# Tuning a minibinder against an N-acetyltransferase

The target is an N-acetyltransferase from Gammaproteobacteria, possibly a single domain of it.

Target sequence: MHAIKLTSTHCIIRPFQLKDLECFAEYRGQESVARYQSWSNYSYQDAVKLFEAMDYSTFGSIGQWYQLAIVAKKGDSLLGDLAIHFVDEQQLEIGFTVAPQFQGQGIASEAVSALLAYVFTHLKIHRVTATTDVNNVASYKLLEKLKFRREAHFIQNIFFKGKWGDEYQYALLRSESVSRK

Starting binder: RRRRSRRERYRERRRNRGRASPLARFLLRILDPLLAPMRVLGHELFRLQFGAGAEDPDGDDETNRERVDRLQAELAAFRPIERELDAAIDAA

Computed backbone of the complex, before any changes:
């Protein structure tokens, strides 16, 4: 099996397809999305380059990174995306974005939860990390809601968009995701 | 109906290598450090394409798009090596 497809209550998480790229480039180009990201004027051609670099037949390969689409279960419209980097056999790091028009509806929480369940139970991953700008309140509050622990505050660790900035790093263990009282 | 390429079938088998023979698993462990440069490049590309990739505060003339292109080219240079390693593992 080489294609990932996860189903949640309202979403499907799947490989990107060519039809997704216009919407993807559109929301990445919006200032509110680009504020904490490495781009300023994200174009359709940037999205095509990202898509062409993806080889989903290798999903799970150590050292590789993959972008996944979050789509509506009804109608298949693109709602956002997830990113996964397989650090080693037991660890991966993630990122997530929801298109601005769909924010505030629980989509990121639902999609990340589905991904976490898959990687912890199916792939037997030990530890998942996520890193975010300290000013990205929505992003780190979501991680905390999902029971990630803040493990680090990196002070002025990244020069980004003309300024030194701080990051938080969060982590979640498999044993923490399945623990119940 | 589309037939799967040899490359696609090979990559599917690699994805399932947790069920490989003890010899193949041993070879994978020994050869895995040769892929360390790919992991470093992959992490940097992940940061650039999704997150906040670090910029050079002293200002070089490489744009983030050029940096992405360079990293992708460097990763592509490792693809022949990766294919040779996978073939060696499958032969075990």
């Amino acid at each position: 099996m080489h294609a990932i497809k996860l189903t949640s209550t309202h979403c499907i998480i799947r490989p990107f397809q060519l039809k997704d790229l216009e919407c993807f480039a559109e929301y990445r180009g919006q200032e509110s999305v680009a504020r904490y990201q490495s781009w300023s004027n994200y174009s359709y051609q940037d999205a095509v380059k990202l898509f062409e670099a993806m080889d989903y037949s290798t999903f799970g390969s150590i050292g590789q990174w993959y972008q996944l689409a979050i789509v509506a279960k009804k109608g298949d419209s693109l709602l956002g995306d997830l990113a996964i980097h397989f650090v080693d056999e037991q660890q991966l790091e993630i990122g997530f974005t929801v298109a601005p028009q769909f924010q505030g509806q629980g989509i990121a929480s639902e999609a990340v939860s589905a991904l976490l369940a898959y990687v912890f139970t199916h792939l037997k991953i030990h530890r998942v990390t996520a890193t975010t700008d300290v000013n990205n309140v929505a992003s780190y509050k979501l991680l905390e809601k999902l029971k990630f622990r803040r493990e680090a505050h990196f002070i002025q660790n990244i020069f980004f968009k003309g300024k030194w900035g701080d990051e938080y790093q969060y982590a979640l263990l498999r044993s923490e995701s399945v623990s119940r009282k | 109906r589309r037939r799967r390429s040899r490359r696609e079938r090979y990559r599917e088998r690699r994805r399932n290598r947790g069920r490989a023979s003890p010899l193949a698993r041993f070879l994978l462990r020994i050869l895995d450090p040769l892929l360390a440069p790919m992991r470093v490049l992959g992490h940097e590309l992940f940061r650039l394409q999704f997150g906040a990739g670090a910029e050079d505060p002293d200002g070089d003339d490489e744009t983030n798009r050029e940096r992405v292109d360079r990293l992708q080219a460097e990763l592509a240079a490792f693809r022949p090596i990766e294919r040779e390693l996978d073939a060696a593992i499958d032969a075990a």

All structures and outcomes here are computed predictions, untested by experiment.

## 1. Arg6 to Gln, Gln72 to Tyr

Q: What happens when the binder's Arg6 (helix 1) becomes Gln and its Gln72 (helix 3) becomes Tyr?

A: Predicted binding is stronger, and this variant becomes the running best. Gln72 touches only target Ala53, whereas Tyr72 also reaches target Lys49, Leu50 and Trp65. Position 6 has no steady contact either way. A ring covering this largely nonpolar patch is a plausible explanation, though neither mutation is tested alone.

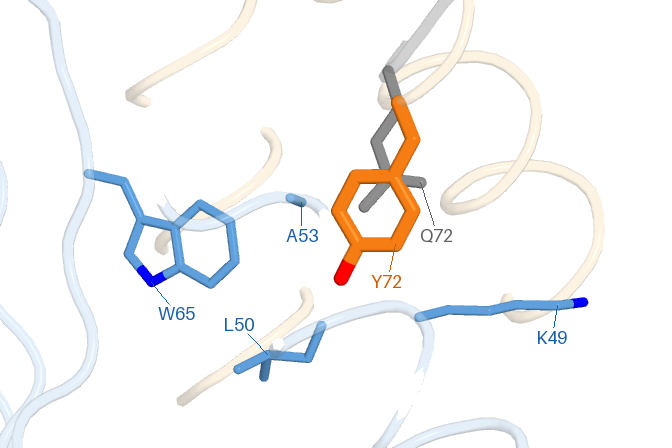
Gln72 to Tyr, with the old side chain gray, the new one orange, and target Lys49, Leu50, Ala53 and Trp65 blue. In every panel, a dashed line is a polar contact in that particular model; the description keeps to bonds found in a majority of the models.

## 2. Gln6 to Met, Arg14 to Tyr

Q: How do Gln6 to Met and Arg14 to Tyr, both in helix 1, fare?

A: Predicted affinity is about the same, so neither is kept. Met6 meets target Thr58, but Tyr14 loses arginine's hydrogen bond to the target's Glu89 backbone. Gains and losses may cancel.

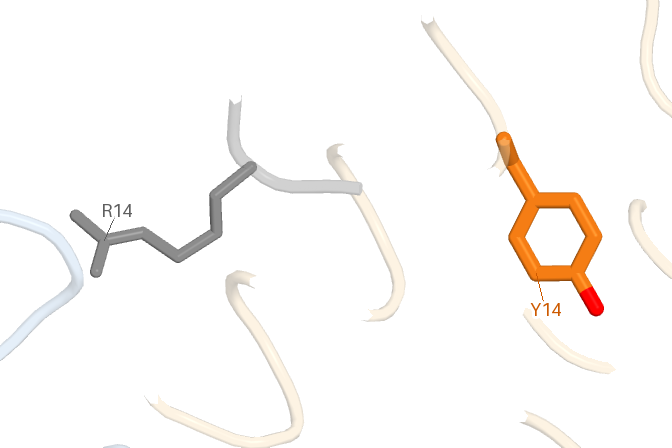
Arg14 to Tyr, with the old binder laid onto the new pose and no target residue close enough to draw.

## 3. Ala20 to Leu

Q: What does Ala20 to Leu do in a binder loop?

A: The variant is level by the score, and the running best stands. Neither side chain contacts the target steadily, so the extra nonpolar surface probably goes unused.

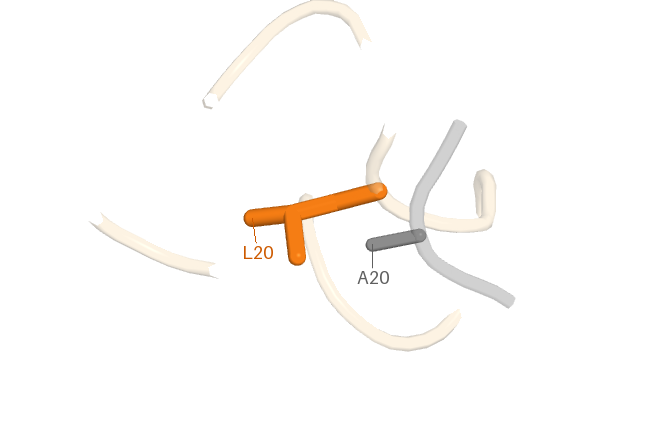
Ala20 to Leu, with no target residue close enough to draw.

## 4. Phe46 to Met

Q: What follows from Phe46 to Met in helix 2?

A: This is a poorer predicted binder, so Phe46 stays. Its ring lies against target strand residues Trp65, Ala83, Ile84, His85, Glu93 and Ile94. Methionine reaches all but Ile84, yet a flexible chain may fill this site less snugly than a flat ring.

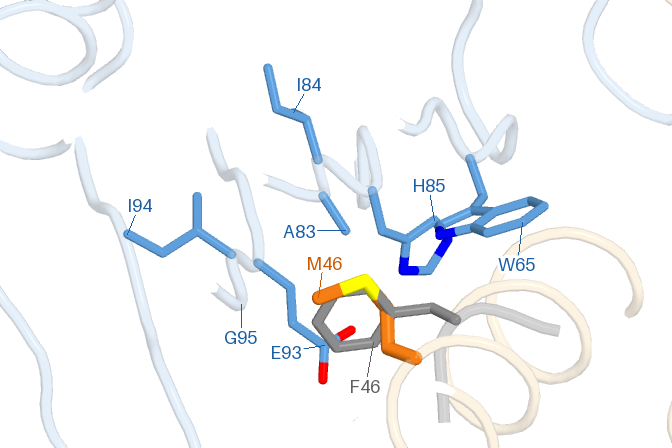
Phe46 to Met among target Trp65, Ala83, Ile84, His85, Glu93, Ile94 and Gly95.

## 5. Pro57 to Gly

Q: How does Pro57 to Gly, in the loop after helix 2, compare?

A: Predicted binding is weaker, and proline is retained. Pro57 rests against target Phe159, which glycine only grazes. Binder Glu55 also loses its packing and backbone hydrogen bond with that residue, suggesting that proline's rigidity holds the loop in place.

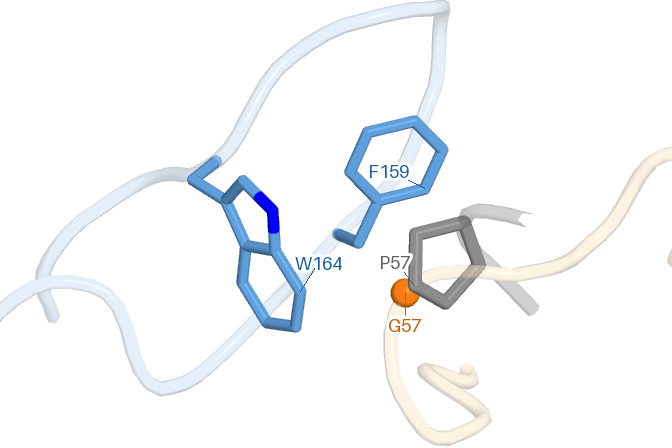
Pro57 to Gly beside target Phe159 and Trp164.

## 6. Arg14 to His, Asn64 to Glu

Q: What comes of pairing Arg14 to His (helix 1) with Asn64 to Glu (helix 3)?

A: The variant is far inferior by the score and is dropped. In the running best, Arg14 and Asn64 hydrogen-bond to the target backbone at Glu89 and Ser38, respectively. Glutamate cannot donate a hydrogen bond as asparagine can, which may matter. However, the variant cannot be placed reliably, so its contacts are unknown, and either mutation could be responsible.

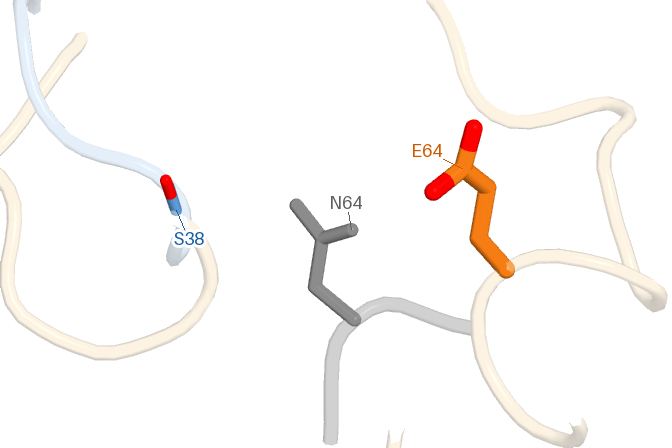
Asn64 to Glu near target Ser38, with the variant laid onto the earlier design's pose.

## 7. Pro80 to Ala

Q: What is the effect of Pro80 to Ala in helix 3?

A: It is expected to help, and Ala80 joins the running best. Neither residue has a steady target contact, but proline disrupts helical hydrogen bonding, so alanine may stabilize the helix. The pose shifts: binder Arg7 and Tyr10 engage target Glu89 and binder Leu35 meets target Ile62, while some other contacts lapse.

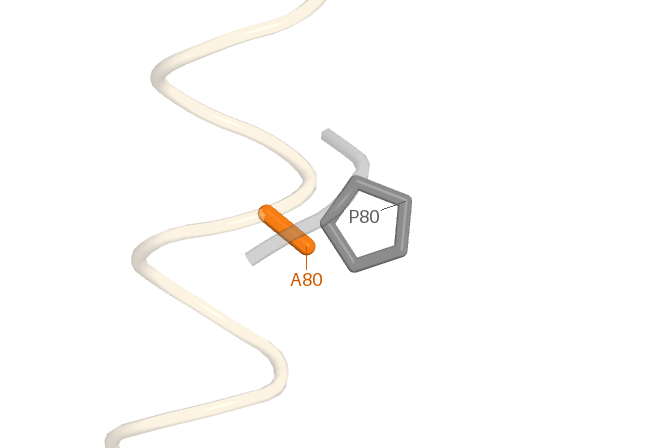
Pro80 to Ala, with no target residue near enough to show.

## 8. Pro33 to Ala

Q: What about Pro33 to Ala in helix 2?

A: Predicted affinity is higher, and the mutation is carried forward. This position also lacks steady target contacts, so a more regular helix is again a reasonable inference. Elsewhere, binder Arg11 and Phe50 gain hydrogen bonds with target Leu123 and Gln37, respectively.

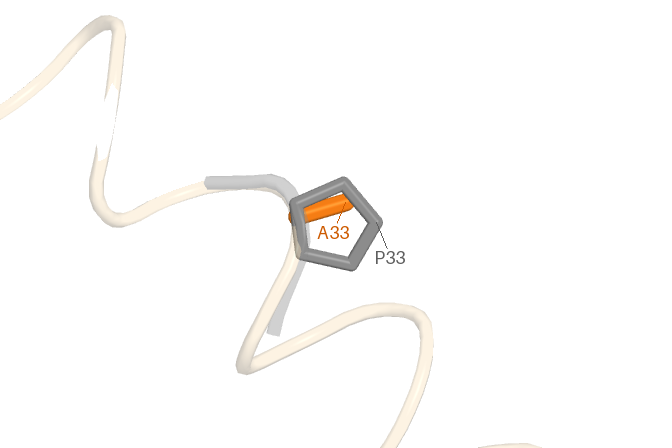
Pro33 to Ala, with no target residue within drawing range.

## 9. Gly42 to Tyr

Q: How does the binder respond to Gly42 to Tyr in helix 2?

A: Predicted binding is much weaker, so Gly42 stays. Glycine just brushes target Gly63, Trp65 and His85. Tyrosine presses against target Gly63, Gln64 and Trp65 and hydrogen-bonds to Gln64, but binder Arg7, Tyr10 and Arg11 lose contacts. The added bulk may force the binder to sit differently.

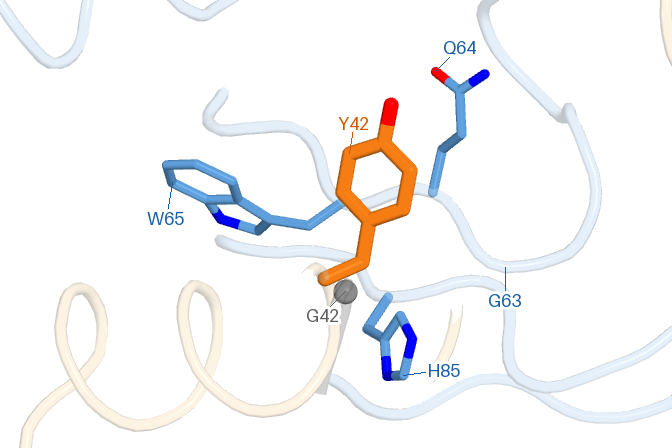
Gly42 to Tyr beside target Gly63, Gln64, Trp65 and His85.

## 10. Gly51 to Asn

Q: What does Gly51 to Asn do just past helix 2?

A: Predicted affinity hardly moves, and the mutation is not kept. Gly51 hydrogen-bonds through its backbone to target Ser38. Asparagine instead leans on target Phe160, which binder Ala52 releases, in an apparently even exchange.

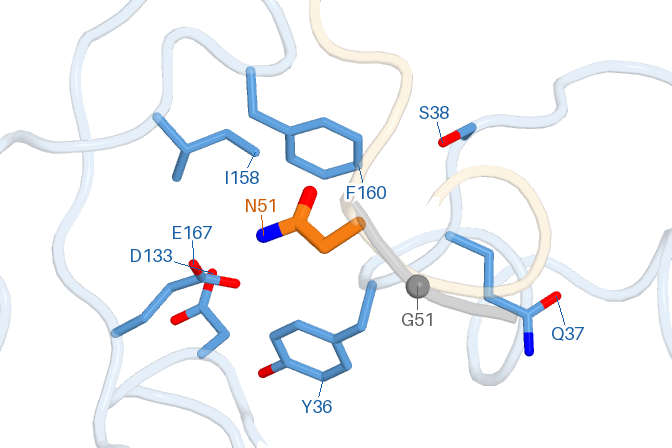
Gly51 to Asn, with nearby target residues including Gln37, Ser38 and Phe160.

## 11. Arg47 to Tyr

Q: What results from Arg47 to Tyr in helix 2?

A: This is a far poorer predicted binder, so Arg47 remains. Its salt bridge with target Glu167 gives way to hydrogen bonds with target Glu93 and Thr131, and binder helix 1 loses contacts. A neutral ring probably suits this acidic site less well than a positive charge.

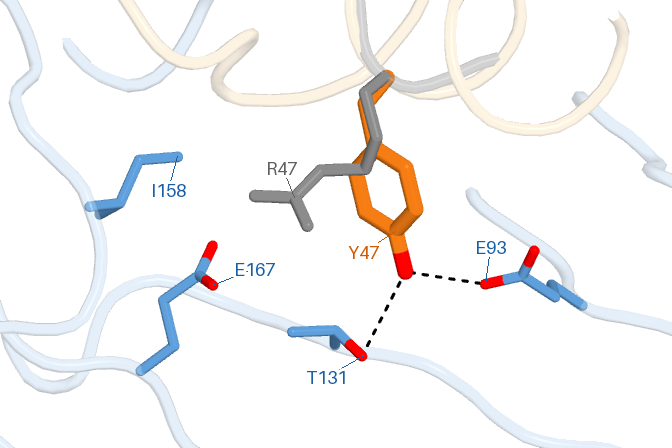
Arg47 to Tyr among target Glu93, Thr131, Ile158 and Glu167.

## 12. Glu55 to Lys

Q: How does Glu55 to Lys, a charge reversal in the loop after helix 2, fare?

A: Predicted binding is essentially unchanged, and Glu55 stays. Glutamate lies along target Phe159 and Phe160 and hydrogen-bonds to the target's Lys161 backbone. Lysine engages target Ser38 instead, while binder Asp61 bonds to target Ser40, perhaps compensating.

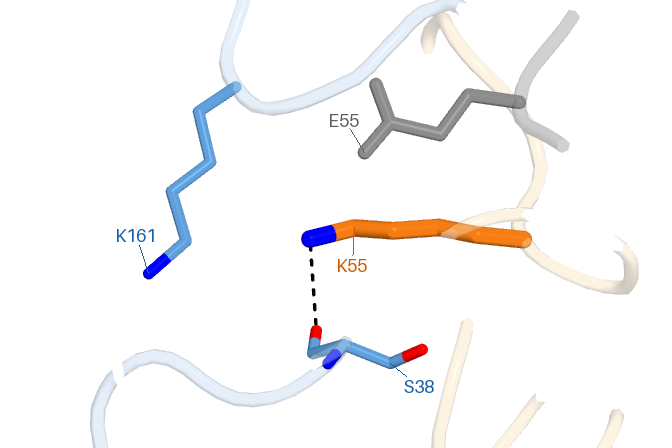
Glu55 to Lys near target Ser38 and Lys161, with the old binder laid onto the new pose.

## 13. Met38 to Gln

Q: What happens with Met38 to Gln in helix 2?

A: The variant is comparable by the score and is set aside. Methionine sits against target Gln64, whereas glutamine only skims target Ile62, Gly63 and Gln64. That packing seems to contribute little.

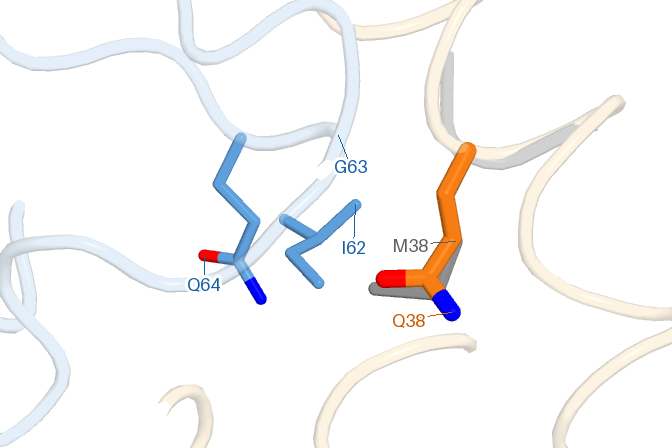
Met38 to Gln beside target Ile62, Gly63 and Gln64.

## 14. Leu45 to Val, Phe50 to Val

Q: What do Leu45 to Val and Phe50 to Val do together in helix 2?

A: Predicted affinity is similar, so the running best stands. Val45 preserves leucine's contact with target Trp65. Phe50 touches target Ala83, Gly95 and Phe96, while Val50 reaches only Gly95. The ring at position 50 therefore appears dispensable, at least in this pairing.

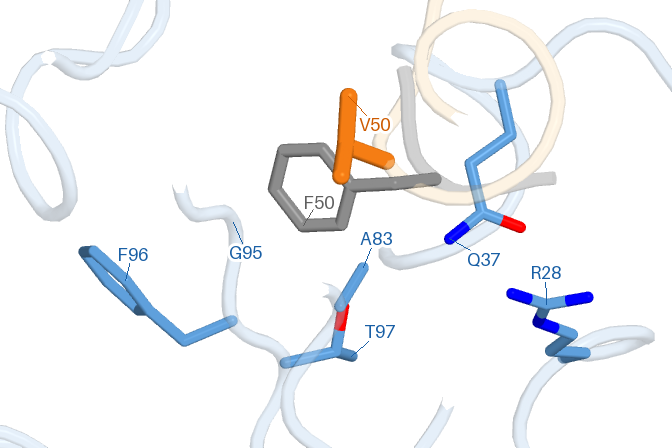
Phe50 to Val, with target residues including Gln37, Ala83, Gly95 and Phe96.

## 15. Tyr10 to Arg, His43 to Arg

Q: How does Tyr10 to Arg (helix 1) with His43 to Arg (helix 2) compare?

A: The pair is expected to hurt and is discarded. Arg10 loses tyrosine's contacts with target Ile62 and Glu89. Arg43 replaces histidine's hydrogen bond to target Glu93 with a salt bridge. Lost packing may outweigh the new charge pair, but the two effects cannot be separated.

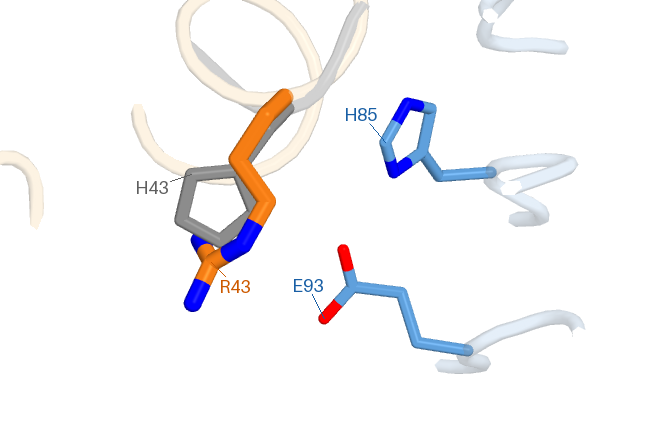
His43 to Arg beside target His85 and Glu93.

## 16. Leu48 to Phe, Asp56 to Leu

Q: What follows from Leu48 to Phe in helix 2 and Asp56 to Leu in the next loop?

A: Predicted binding is about equal, and neither is adopted. Leu48 scarcely reaches target Ser38 and Trp39, whereas Phe48 engages both. Leu56 gives up aspartate's faint contact with target Phe159. Backbone hydrogen bonds lost at binder Phe50 and Gly51 may offset the gain.

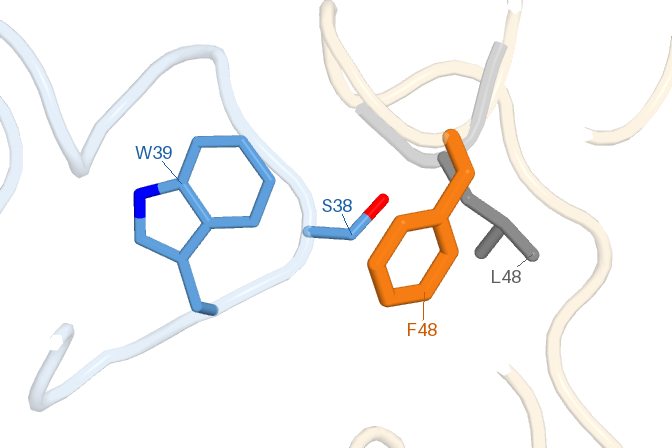
Leu48 to Phe beside target Ser38 and Trp39.

## 17. Ala20 to Leu, Phe50 to Asn

Q: What comes of Ala20 to Leu in a loop together with Phe50 to Asn in helix 2?

A: This is a better predicted binder and becomes the running best. Leu20 still has no steady contact. Asn50 gives up phenylalanine's contacts with target Gln37, Gly95 and Phe96, keeps Ala83, and hydrogen-bonds to target Arg28 and Gln67. Since Leu20 alone changes little in variant 3, albeit in an earlier design, Asn50 is the likelier cause. Its amide may satisfy polar partners that neither phenylalanine nor valine can.

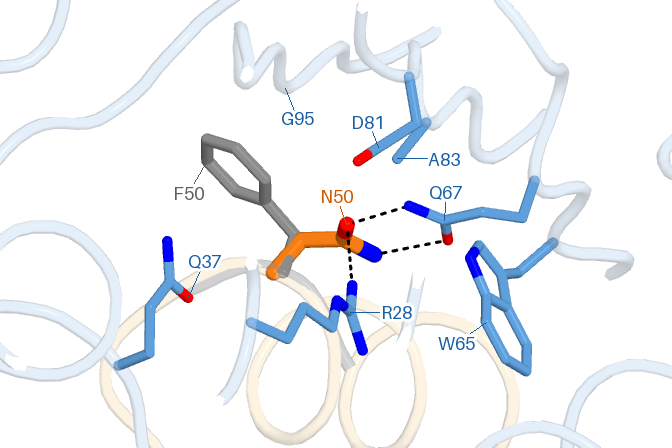
Phe50 to Asn, with target residues including Arg28, Gln37, Gln67 and Ala83.

## The overall best design

Variant 17 is the overall best, with far stronger predicted binding than the start and a confidently modelled interface. It carries Arg6 to Gln, Ala20 to Leu, Pro33 to Ala, Phe50 to Asn, Gln72 to Tyr and Pro80 to Ala.

Final binder: RRRRSQRERYRERRRNRGRLSPLARFLLRILDALLAPMRVLGHELFRLQNGAGAEDPDGDDETNRERVDRLYAELAAFRAIERELDAAIDAA

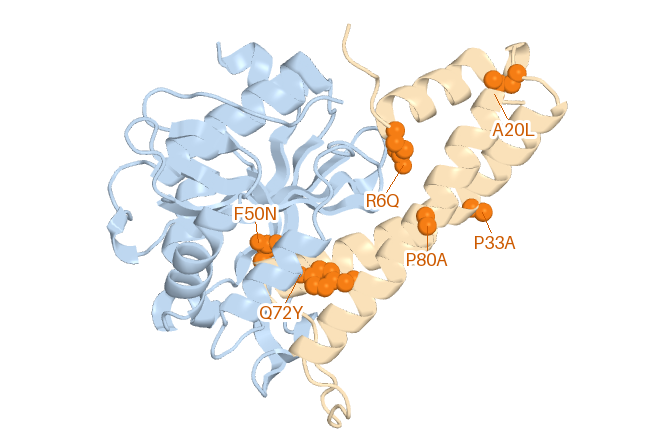
The whole final complex, with the target pale blue, the binder pale orange, and side chains that differ from the start as orange spheres.

## What this target wants from a binder

In binder helix 2, the center of the interface, the predictions favor an aromatic ring at 46 against the target's strands, a positive charge at 47 facing target Glu167, and glycine over a bulky ring at 42. At 50 they appear to prefer a small polar amide that reaches target Arg28 and Gln67.

Around that center, they favor binder Pro57 against target Phe159, and probably a tyrosine at 72 across target Lys49, Ala53 and Trp65. Binder Tyr10 and His43, which meet target Ile62 and Glu93 respectively, are preferred to a pair of arginines.

The predictions argue against prolines at helical positions 33 and 80, even though neither steadily touches the target. They also caution against adding local contacts at the expense of existing ones: tyrosines at binder positions 42 and 47 each make new hydrogen bonds, yet predicted affinity is far lower.